The target is acireductone dioxygenase.

Target sequence: MSRLRIFADSNPTTPHFDSRDGEQIATELRKIGVTFERWHASQPVEPGASPEQVMAAYRADIDRISAERGFKTVDVVSIAPDNPKREEMRAKFLDEHFHKEDEVRFFVAGSGLFTLHVDAQVYEIECVKDDLIAVPDSTLHWFDMGPEPHFVAIRFFTEPDGWVGHFTGTEIAKQFPRYAPEKPPKAS

Starting minibinder sequence: RYFEDVDDEELRELLEEAYERYGVEYSRLRIGGRDIYIFFPNMNNFDSFDEMERLMRRIRRVIFR

Predicted structure:
Amino acid sequence: MSRLRIFADSNPTTPHFDSRDGEQIATELRKIGVTFERWHASQPVEPGASPEQVMAAYRADIDRISAERGFKTVDVVSIAPDNPKREEMRAKFLDEHFHKEDEVRFFVAGSGLFTLHVDAQVYEIECVKDDLIAVPDSTLHWFDMGPEPHFVAIRFFTEPDGWVGHFTGTEIAKQFPRYAPEKPPKAS
Amino acid sequence: RYFEDVDDEELRELLEEAYERYGVEYSRLRIGGRDIYIFFPNMNNFDSFDEMERLMRRIRRVIFR
Repeated sequence: MSRLRIFADSNPTTPHFDSRDGEQIATELRKIGVTFERWHASQPVEPGASPEQVMAAYRADIDRISAERGFKTVDVVSIAPDNPKREEMRAKFLDEHFHKEDEVRFFVAGSGLFTLHVDAQVYEIECVKDDLIAVPDSTLHWFDMGPEPHFVAIRFFTEPDGWVGHFTGTEIAKQFPRYAPEKPPKAS
Repeated sequence: RYFEDVDDEELRELLEEAYERYGVEYSRLRIGGRDIYIFFPNMNNFDSFDEMERLMRRIRRVIFR
């Protein structure tokens, strides 16, 4: 379930806002120029779904947002929790940085923690299946995929060099909670 | 229909490399009279995000020009 917690950047232990209500989350994020939507799959999509299954399930929403924002390419990145490089991959975006273009990402499966630092506030956003998040260019942030990352995420691009990380050099991300998602139950 | 509808030779060669070396499949959508390419990198097939990003940026540079 999606969650937004908001902290003063001087108080990383006690949020002054905490919600799992999608409309409340979208309302708060809109105040800082961030788009948050929840999409509905037209048919079930499992982790590891084929290209055809992903496209069929979200076709209308993918078509709409691509037309609205002018995306030219999209990728669907997947990672399994037993990836032998998971610690290195997790570490790549754990420090505060920004991109020179918008970051638009949709979760087909799994989860990740987006943390934004705007106007002395820290917005911790747990994104899960069916969540779309669009973060404006130049927004300071970090991303934590967790210690056993598992997700399938769609990334939308208008620029060929998109998502180059420009790191600020600050240590602020270390002051905030590391992502520790609940493990999903085994299917069998 | 992995490569058959790709007229740009440079793009076709990159798509073939992506598939053969990294298992990256793709799909193509036509929206508003233009093609949108969708790629499927599995991070288990790459040594790092940087390696995946280098490949994807090469592809995007050809598509976006």

All structures and changes in binding described here are computed, not measured.

The first design, M43H/M56N/R57T, is predicted to underperform its parent, the starting sequence. In a binder loop, Met43 lies against target Val77, Ser78, Ile79 and Met89, and its backbone bonds to Ser78 and Asn83. His43 keeps only the Met89 contact. On the binder's second helix, Asn56 remains marginal, while Thr57 gains hydrogen bonds to target Pro160 and Trp163. The lost loop contacts may outweigh these gains, although no mutation is isolated.

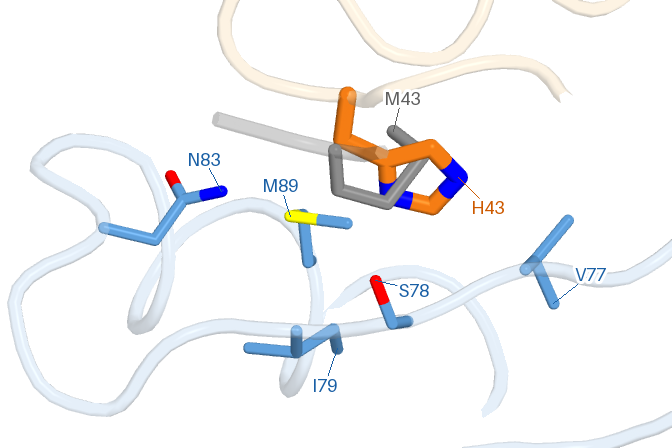
M43H beside target Val77, Ser78, Ile79, Asn83 and Met89, with the old side chain in gray, the new one in orange and target residues in blue. Only one of the repeated predictions is pictured each time, with dashes for its possible hydrogen bonds; the description keeps to bonds found in a majority of the models.

With P41V in place, the binder is predicted to bind better, and this design becomes the parent sequence. Position 41 lies on the binder's second strand, which pairs with a target strand. Proline touches target Asp75, Val76 and Val77 and bonds to the Ser78 backbone, but has no amide hydrogen to donate. Valine supplies one and adds a backbone hydrogen bond to Val76, so more complete strand pairing probably explains the gain.

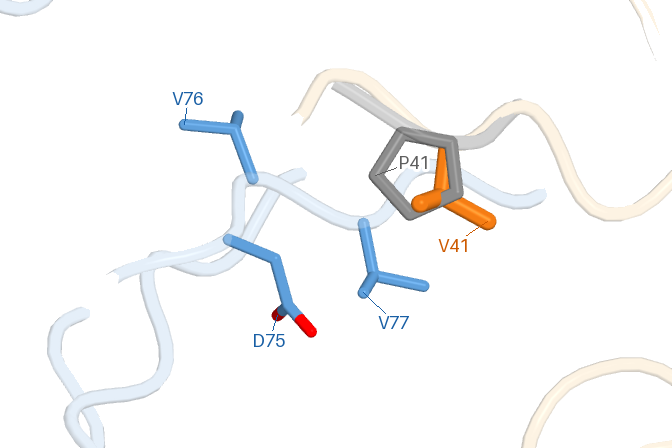
P41V with target Asp75, Val76 and Val77.

The L29Y variant is expected to engage the target about as strongly as the parent sequence and is not retained. Leu29, on the binder's first strand, only grazes Met55 and Arg59 of a target helix. Tyrosine rests against both, but this added contact alone appears to bring little.

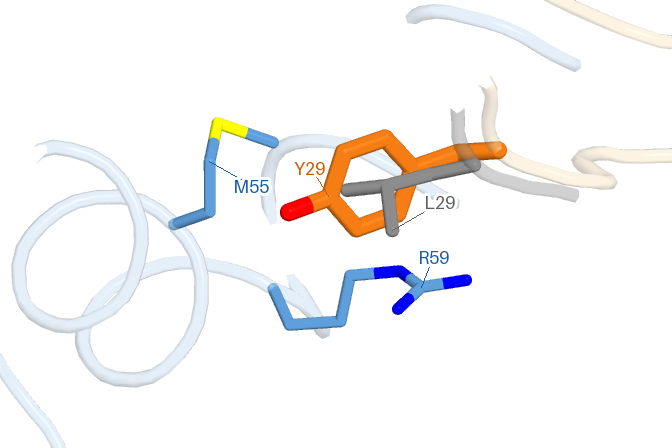
L29Y with target Met55 and Arg59.

S27I/L29Y/F64Y outperforms the parent sequence in the prediction, and all three mutations are carried forward. On the binder's first strand, Ile27 reaches target Met55, where serine only brushed Glu52. Binder Tyr29 now hydrogen-bonds to target Arg59 and Asp63, which it did not do when introduced alone. On the second helix, Tyr64 keeps most of the phenylalanine's contacts and adds hydrogen bonds to target Thr73 and the Phe157 backbone. Both nonpolar burial and well-partnered hydroxyls may contribute, but their shares cannot be separated here.

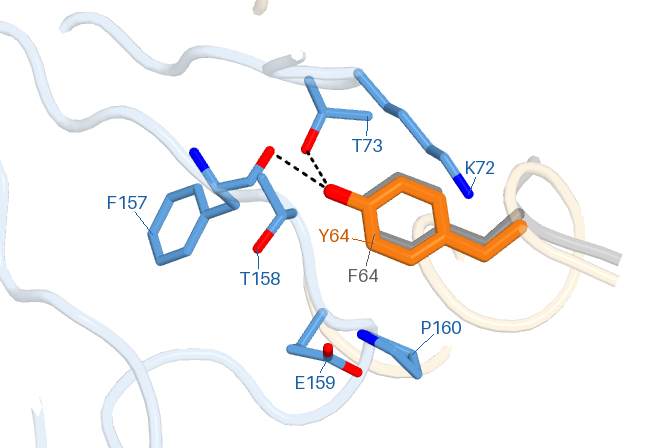
F64Y with target Lys72, Thr73 and Phe157 through Pro160.

With Y29D/Y37W/I38W in place, predicted binding is about the same, and the parent sequence stands. Binder Asp29 trades the tyrosine's hydrogen bonds for a salt bridge to target Arg59. On the second strand, Trp37 preserves the backbone pairing, while Trp38 extends beyond target Met55 and Val74 to Ile62, Val76 and Ile154. This wider hydrophobic contact may offset losses elsewhere, including that between binder Phe40 and target Met55.

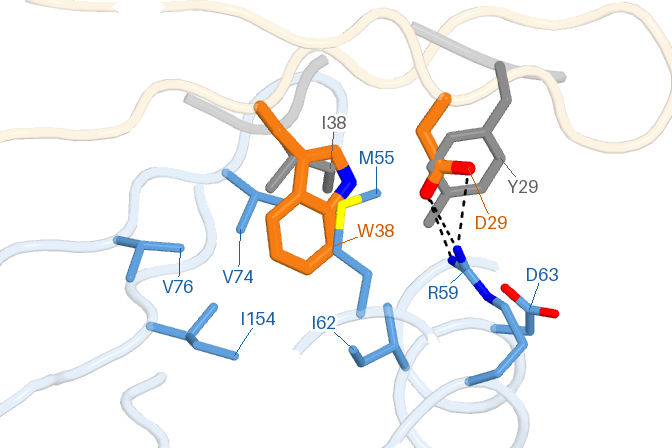
I38W and Y29D with target Met55, Arg59, Ile62, Asp63, Val74, Val76 and Ile154.

The Y37F variant is modelled as engaging the target about as strongly as the parent sequence, which keeps its tyrosine. Either residue bonds to target Lys72 and Val74 through the backbone, so the hydroxyl appears dispensable.

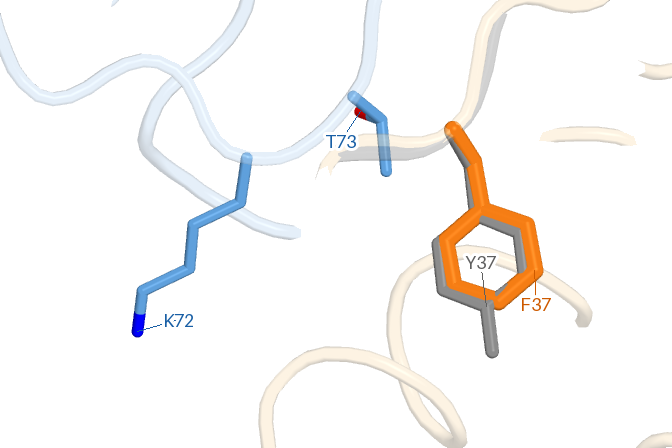
Y37F with target Lys72 and Thr73.

I27Y/F39N/D50A is predicted to fall far short of the parent sequence. Binder Tyr27 shifts from target Met55 to Pro51. Asn39 maintains strand pairing but lacks the ring that covered target Thr73 and Asp75, and Ala50, on the second helix, cannot form the aspartate's salt bridge to target Lys92. Binder Tyr29 also loses target Asp63. The large drop may reflect these losses together.

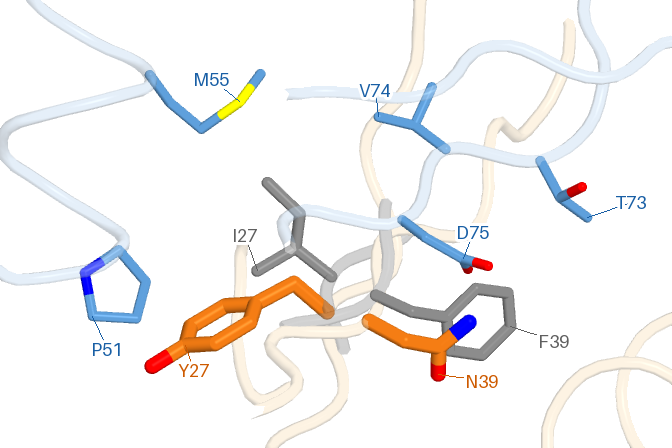
F39N and I27Y with target Pro51, Met55, Thr73, Val74 and Asp75.

With I27E/F40Y/E53D in place, the binder is expected to bind less well. Binder Glu27 gives up the nonpolar contact with target Met55 and places a negative charge near target Glu52, which is probably repulsive. On the second strand, Tyr40 retains target Pro51 and Val76 but also loses Met55. Binder Asp53 preserves the salt bridge to target Arg155, making it the less obvious cause.

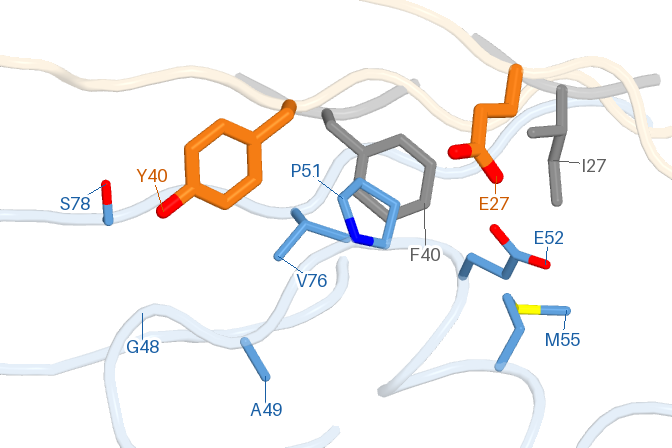
F40Y and I27E with target residues including Pro51, Glu52, Met55 and Val76.

The D7E variant has about the same predicted affinity as the parent sequence and is not adopted. Neither acid makes a lasting target contact from this binder loop, consistent with a conservative change outside the interface.

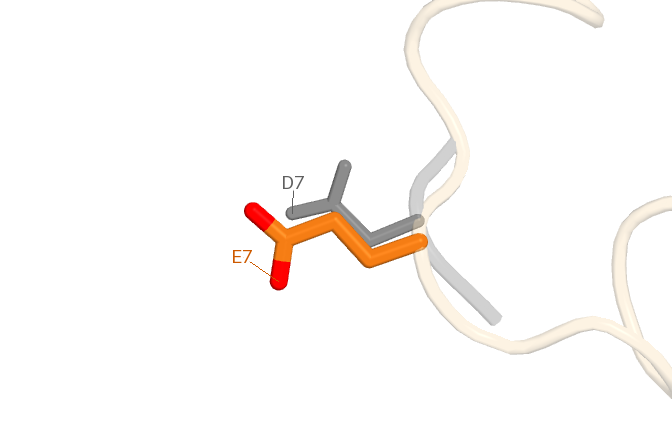
D7E, with no target residue near enough to be drawn.

Assessed alone, F39Y is predicted to underperform the parent sequence. The binder's backbone still pairs with target Val74 and Val76, but the ring no longer rests on Thr73 and Asp75. Nearby, binder Tyr37 loses its backbone bond to target Lys72. The site seems to accommodate the added hydroxyl poorly, with effects that spread along the strand.

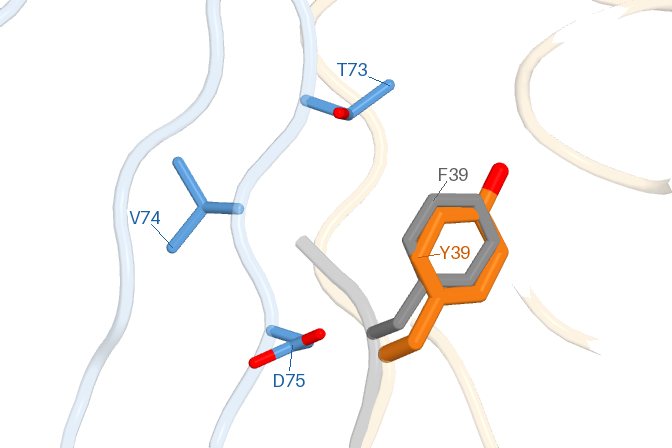
F39Y with target Thr73, Val74 and Asp75.

With I36H/I38Y/S48D in place, computed binding is far worse. Binder His36 leaves target Val74 for Lys72 and a hydrogen bond to the Phe71 backbone. Tyr38 keeps the isoleucine's partners and adds target Ile62, while Asp48 loses the serine's faint loop contacts. Binder Ile27 and Ile31 also separate from target Met55 and Ala67, respectively. Since tryptophan was accommodated at position 38, bulk alone is an unlikely explanation; added polarity around Val74 is a possible one.

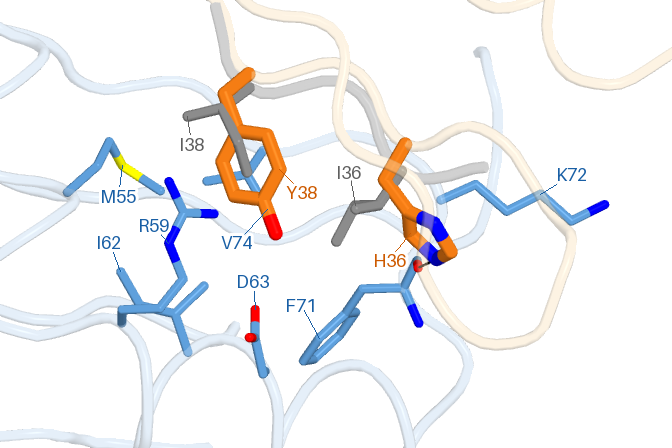
I38Y and I36H with target residues including Met55, Ile62, Phe71, Lys72 and Val74.

The D47V/S48Y/R57K variant is predicted to engage the target much less strongly than the parent sequence. In the binder loop, Val47 forfeits the salt bridge to target Lys85, and Tyr48 finds no stable partner. Binder Lys57 still touches target Asp161 but lacks the arginine's hydrogen bond to its backbone. Binder Met43 also loses target Ile79, suggesting that the loop is less well seated.

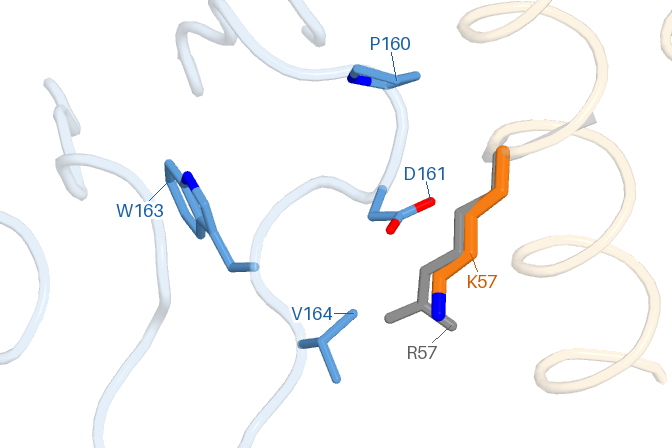
R57K with target Pro160, Asp161, Trp163 and Val164.

R34K/F39R/R57M also underperforms the parent sequence by a wide predicted margin. Binder Arg34 hydrogen-bonds to the backbone of target Ser66 and Phe71, whereas lysine, without the branched guanidinium group, holds no contact. Binder Arg39 gains a salt bridge to target Asp75 at the expense of aromatic packing, and Met57 moves from target Asp161 to Val164. The new charge pair apparently cannot repay the combined losses.

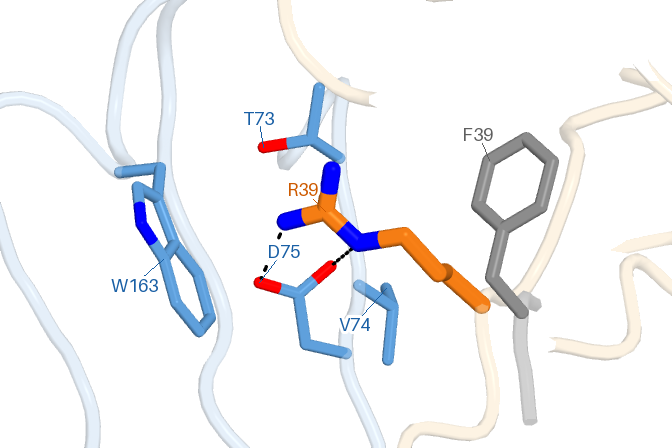
F39R with target Thr73, Val74, Asp75 and Trp163.

With R57V in place, the binder is expected to bind about equally well, and the parent sequence is unchanged. Valine touches target Asp161 without the arginine's hydrogen bond, and binder Phe49 gains contact with target Ile79. That bond therefore seems expendable, which suggests that the accompanying mutations mattered more in earlier designs altering position 57.

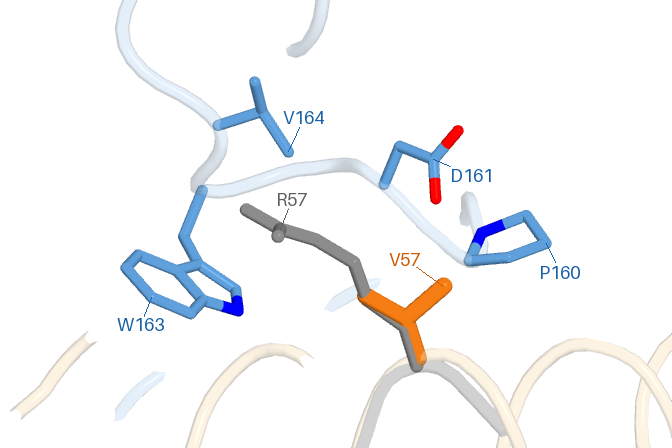
R57V with target Pro160, Asp161, Trp163 and Val164.

The Y29F/Y37F/F40Y variant is modelled as engaging the target less strongly than the parent sequence. Binder Phe29 stays against target Met55 and Arg59 but cannot hydrogen-bond to Arg59 or Asp63. Phe37 loses its backbone bond to target Lys72, and Tyr40 again loses Met55. Because Y37F alone was neutral, the other two mutations are the likelier causes.

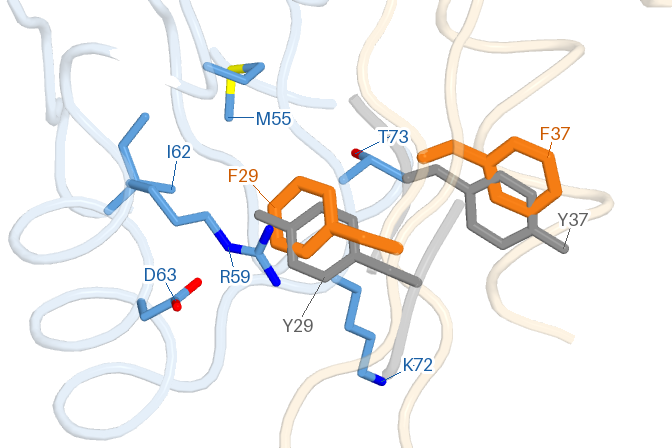
Y29F and Y37F with target Met55, Arg59, Ile62, Asp63, Lys72 and Thr73.

R34Q/I38S/M43I is predicted to perform far below the parent sequence. Binder Gln34 loses the arginine's bonds to the target backbone and merely skims Lys72. The small, polar Ser38 keeps target Met55 but no longer reaches Val74. Binder Ile43 preserves the methionine's contacts, so the two strand mutations probably account for most of the decline.

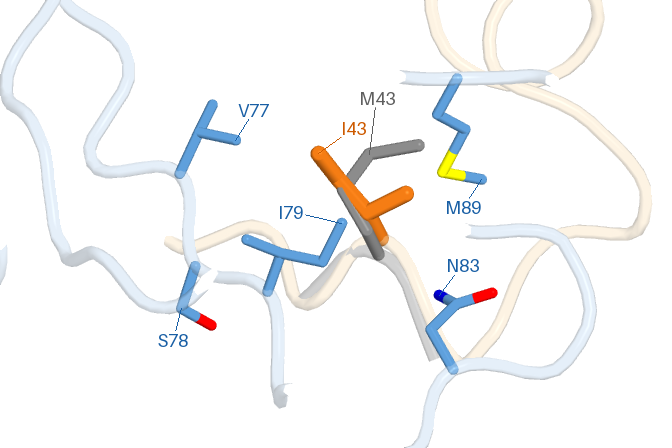
M43I with target Val77, Ser78, Ile79, Asn83 and Met89.

With F40W/S48F/I63V in place, predicted binding is much weaker. Binder Trp40 retains target Pro51 but loses Met55 and Val76, suggesting that the larger ring fits poorly between the target's helix and strand. Phe48 makes no lasting contact, and Val63 touches target Thr73 as isoleucine did. The binder's first strand also loses packing against target Met55, Asp63 and Ala67, though no single mutation can be held responsible.

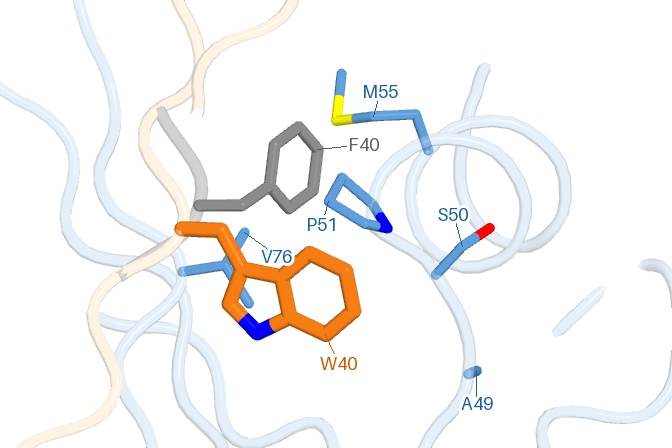
F40W with target Ala49, Ser50, Pro51, Met55 and Val76.

The Y29F variant is predicted to engage the target less strongly than the parent sequence. The ring still meets target Met55 and Arg59, but the hydrogen bonds to Arg59 and Asp63 disappear. Binder Ile31 and Ile36 also lose target Ala67 and Val74, respectively. This mutation isolates the hydroxyl and supports its value in this background. The earlier neutral result for L29Y is consistent, since that tyrosine formed neither bond.

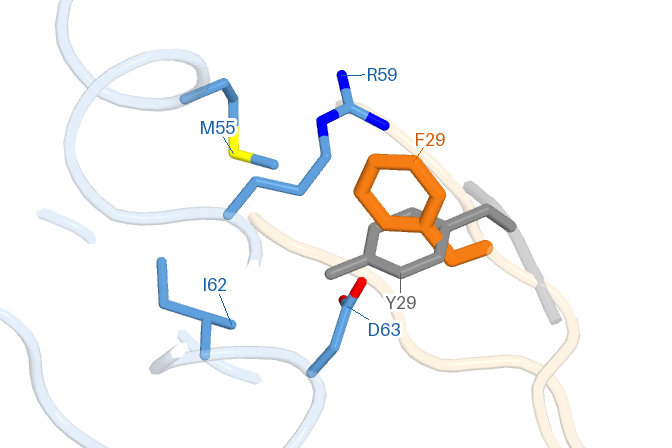
Y29F with target Met55, Arg59, Ile62 and Asp63.

The best design overall carries S27I/L29Y/P41V/F64Y. It is predicted to bind far better than the starting sequence, and its interface is modelled with confidence.

Final sequence: RYFEDVDDEELRELLEEAYERYGVEYIRYRIGGRDIYIFFVNMNNFDSFDEMERLMRRIRRVIYR

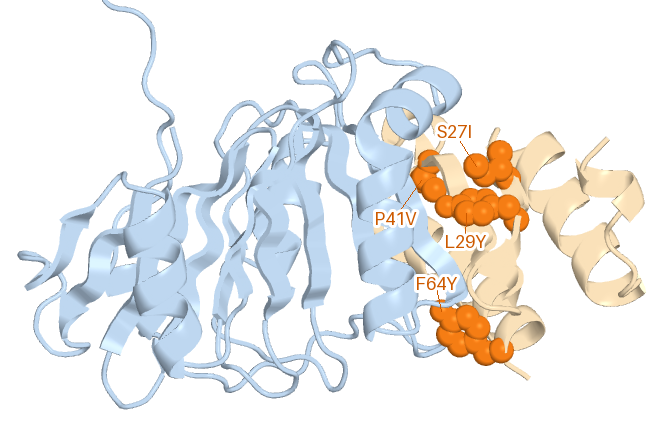
The final complex, with the target in pale blue, the binder in pale orange and the side chains that differ from the start as orange spheres.

Against this target, the predictions favor a binder strand that pairs with the target backbone from Lys72 to Ser78 through binder positions 37, 39 and 41. Position 41 does better with valine, which can donate a backbone hydrogen bond, than with proline. Position 37 accepts either tyrosine or phenylalanine, whereas 39 prefers phenylalanine. Nonpolar side chains at binder positions 27, 36, 38 and 40 cover the target patch formed by Pro51, Met55, Val74 and Val76, and binder Met43 covers the region around target Ile79 and Met89.

Around this core, the favored design places polar groups where they have partners: binder Tyr29 with target Arg59 and Asp63, binder Tyr64 with target Thr73 and Phe157, and binder Arg34 with the target backbone at Ser66 and Phe71. Acids at binder positions 47, 50 and 53 meet target Lys85, Lys92 and Arg155, although their individual contributions are untested. Binder positions 7 and 57 appear more tolerant.

The predictions argue against adding a hydroxyl at binder position 39 or removing the bonded one at 29. With less certainty, because the evidence comes from combined mutations, they also disfavor an acid at 27, replacement of Arg34, polar residues in the hydrophobic patch, histidine at 43 and rings larger than phenylalanine at 40.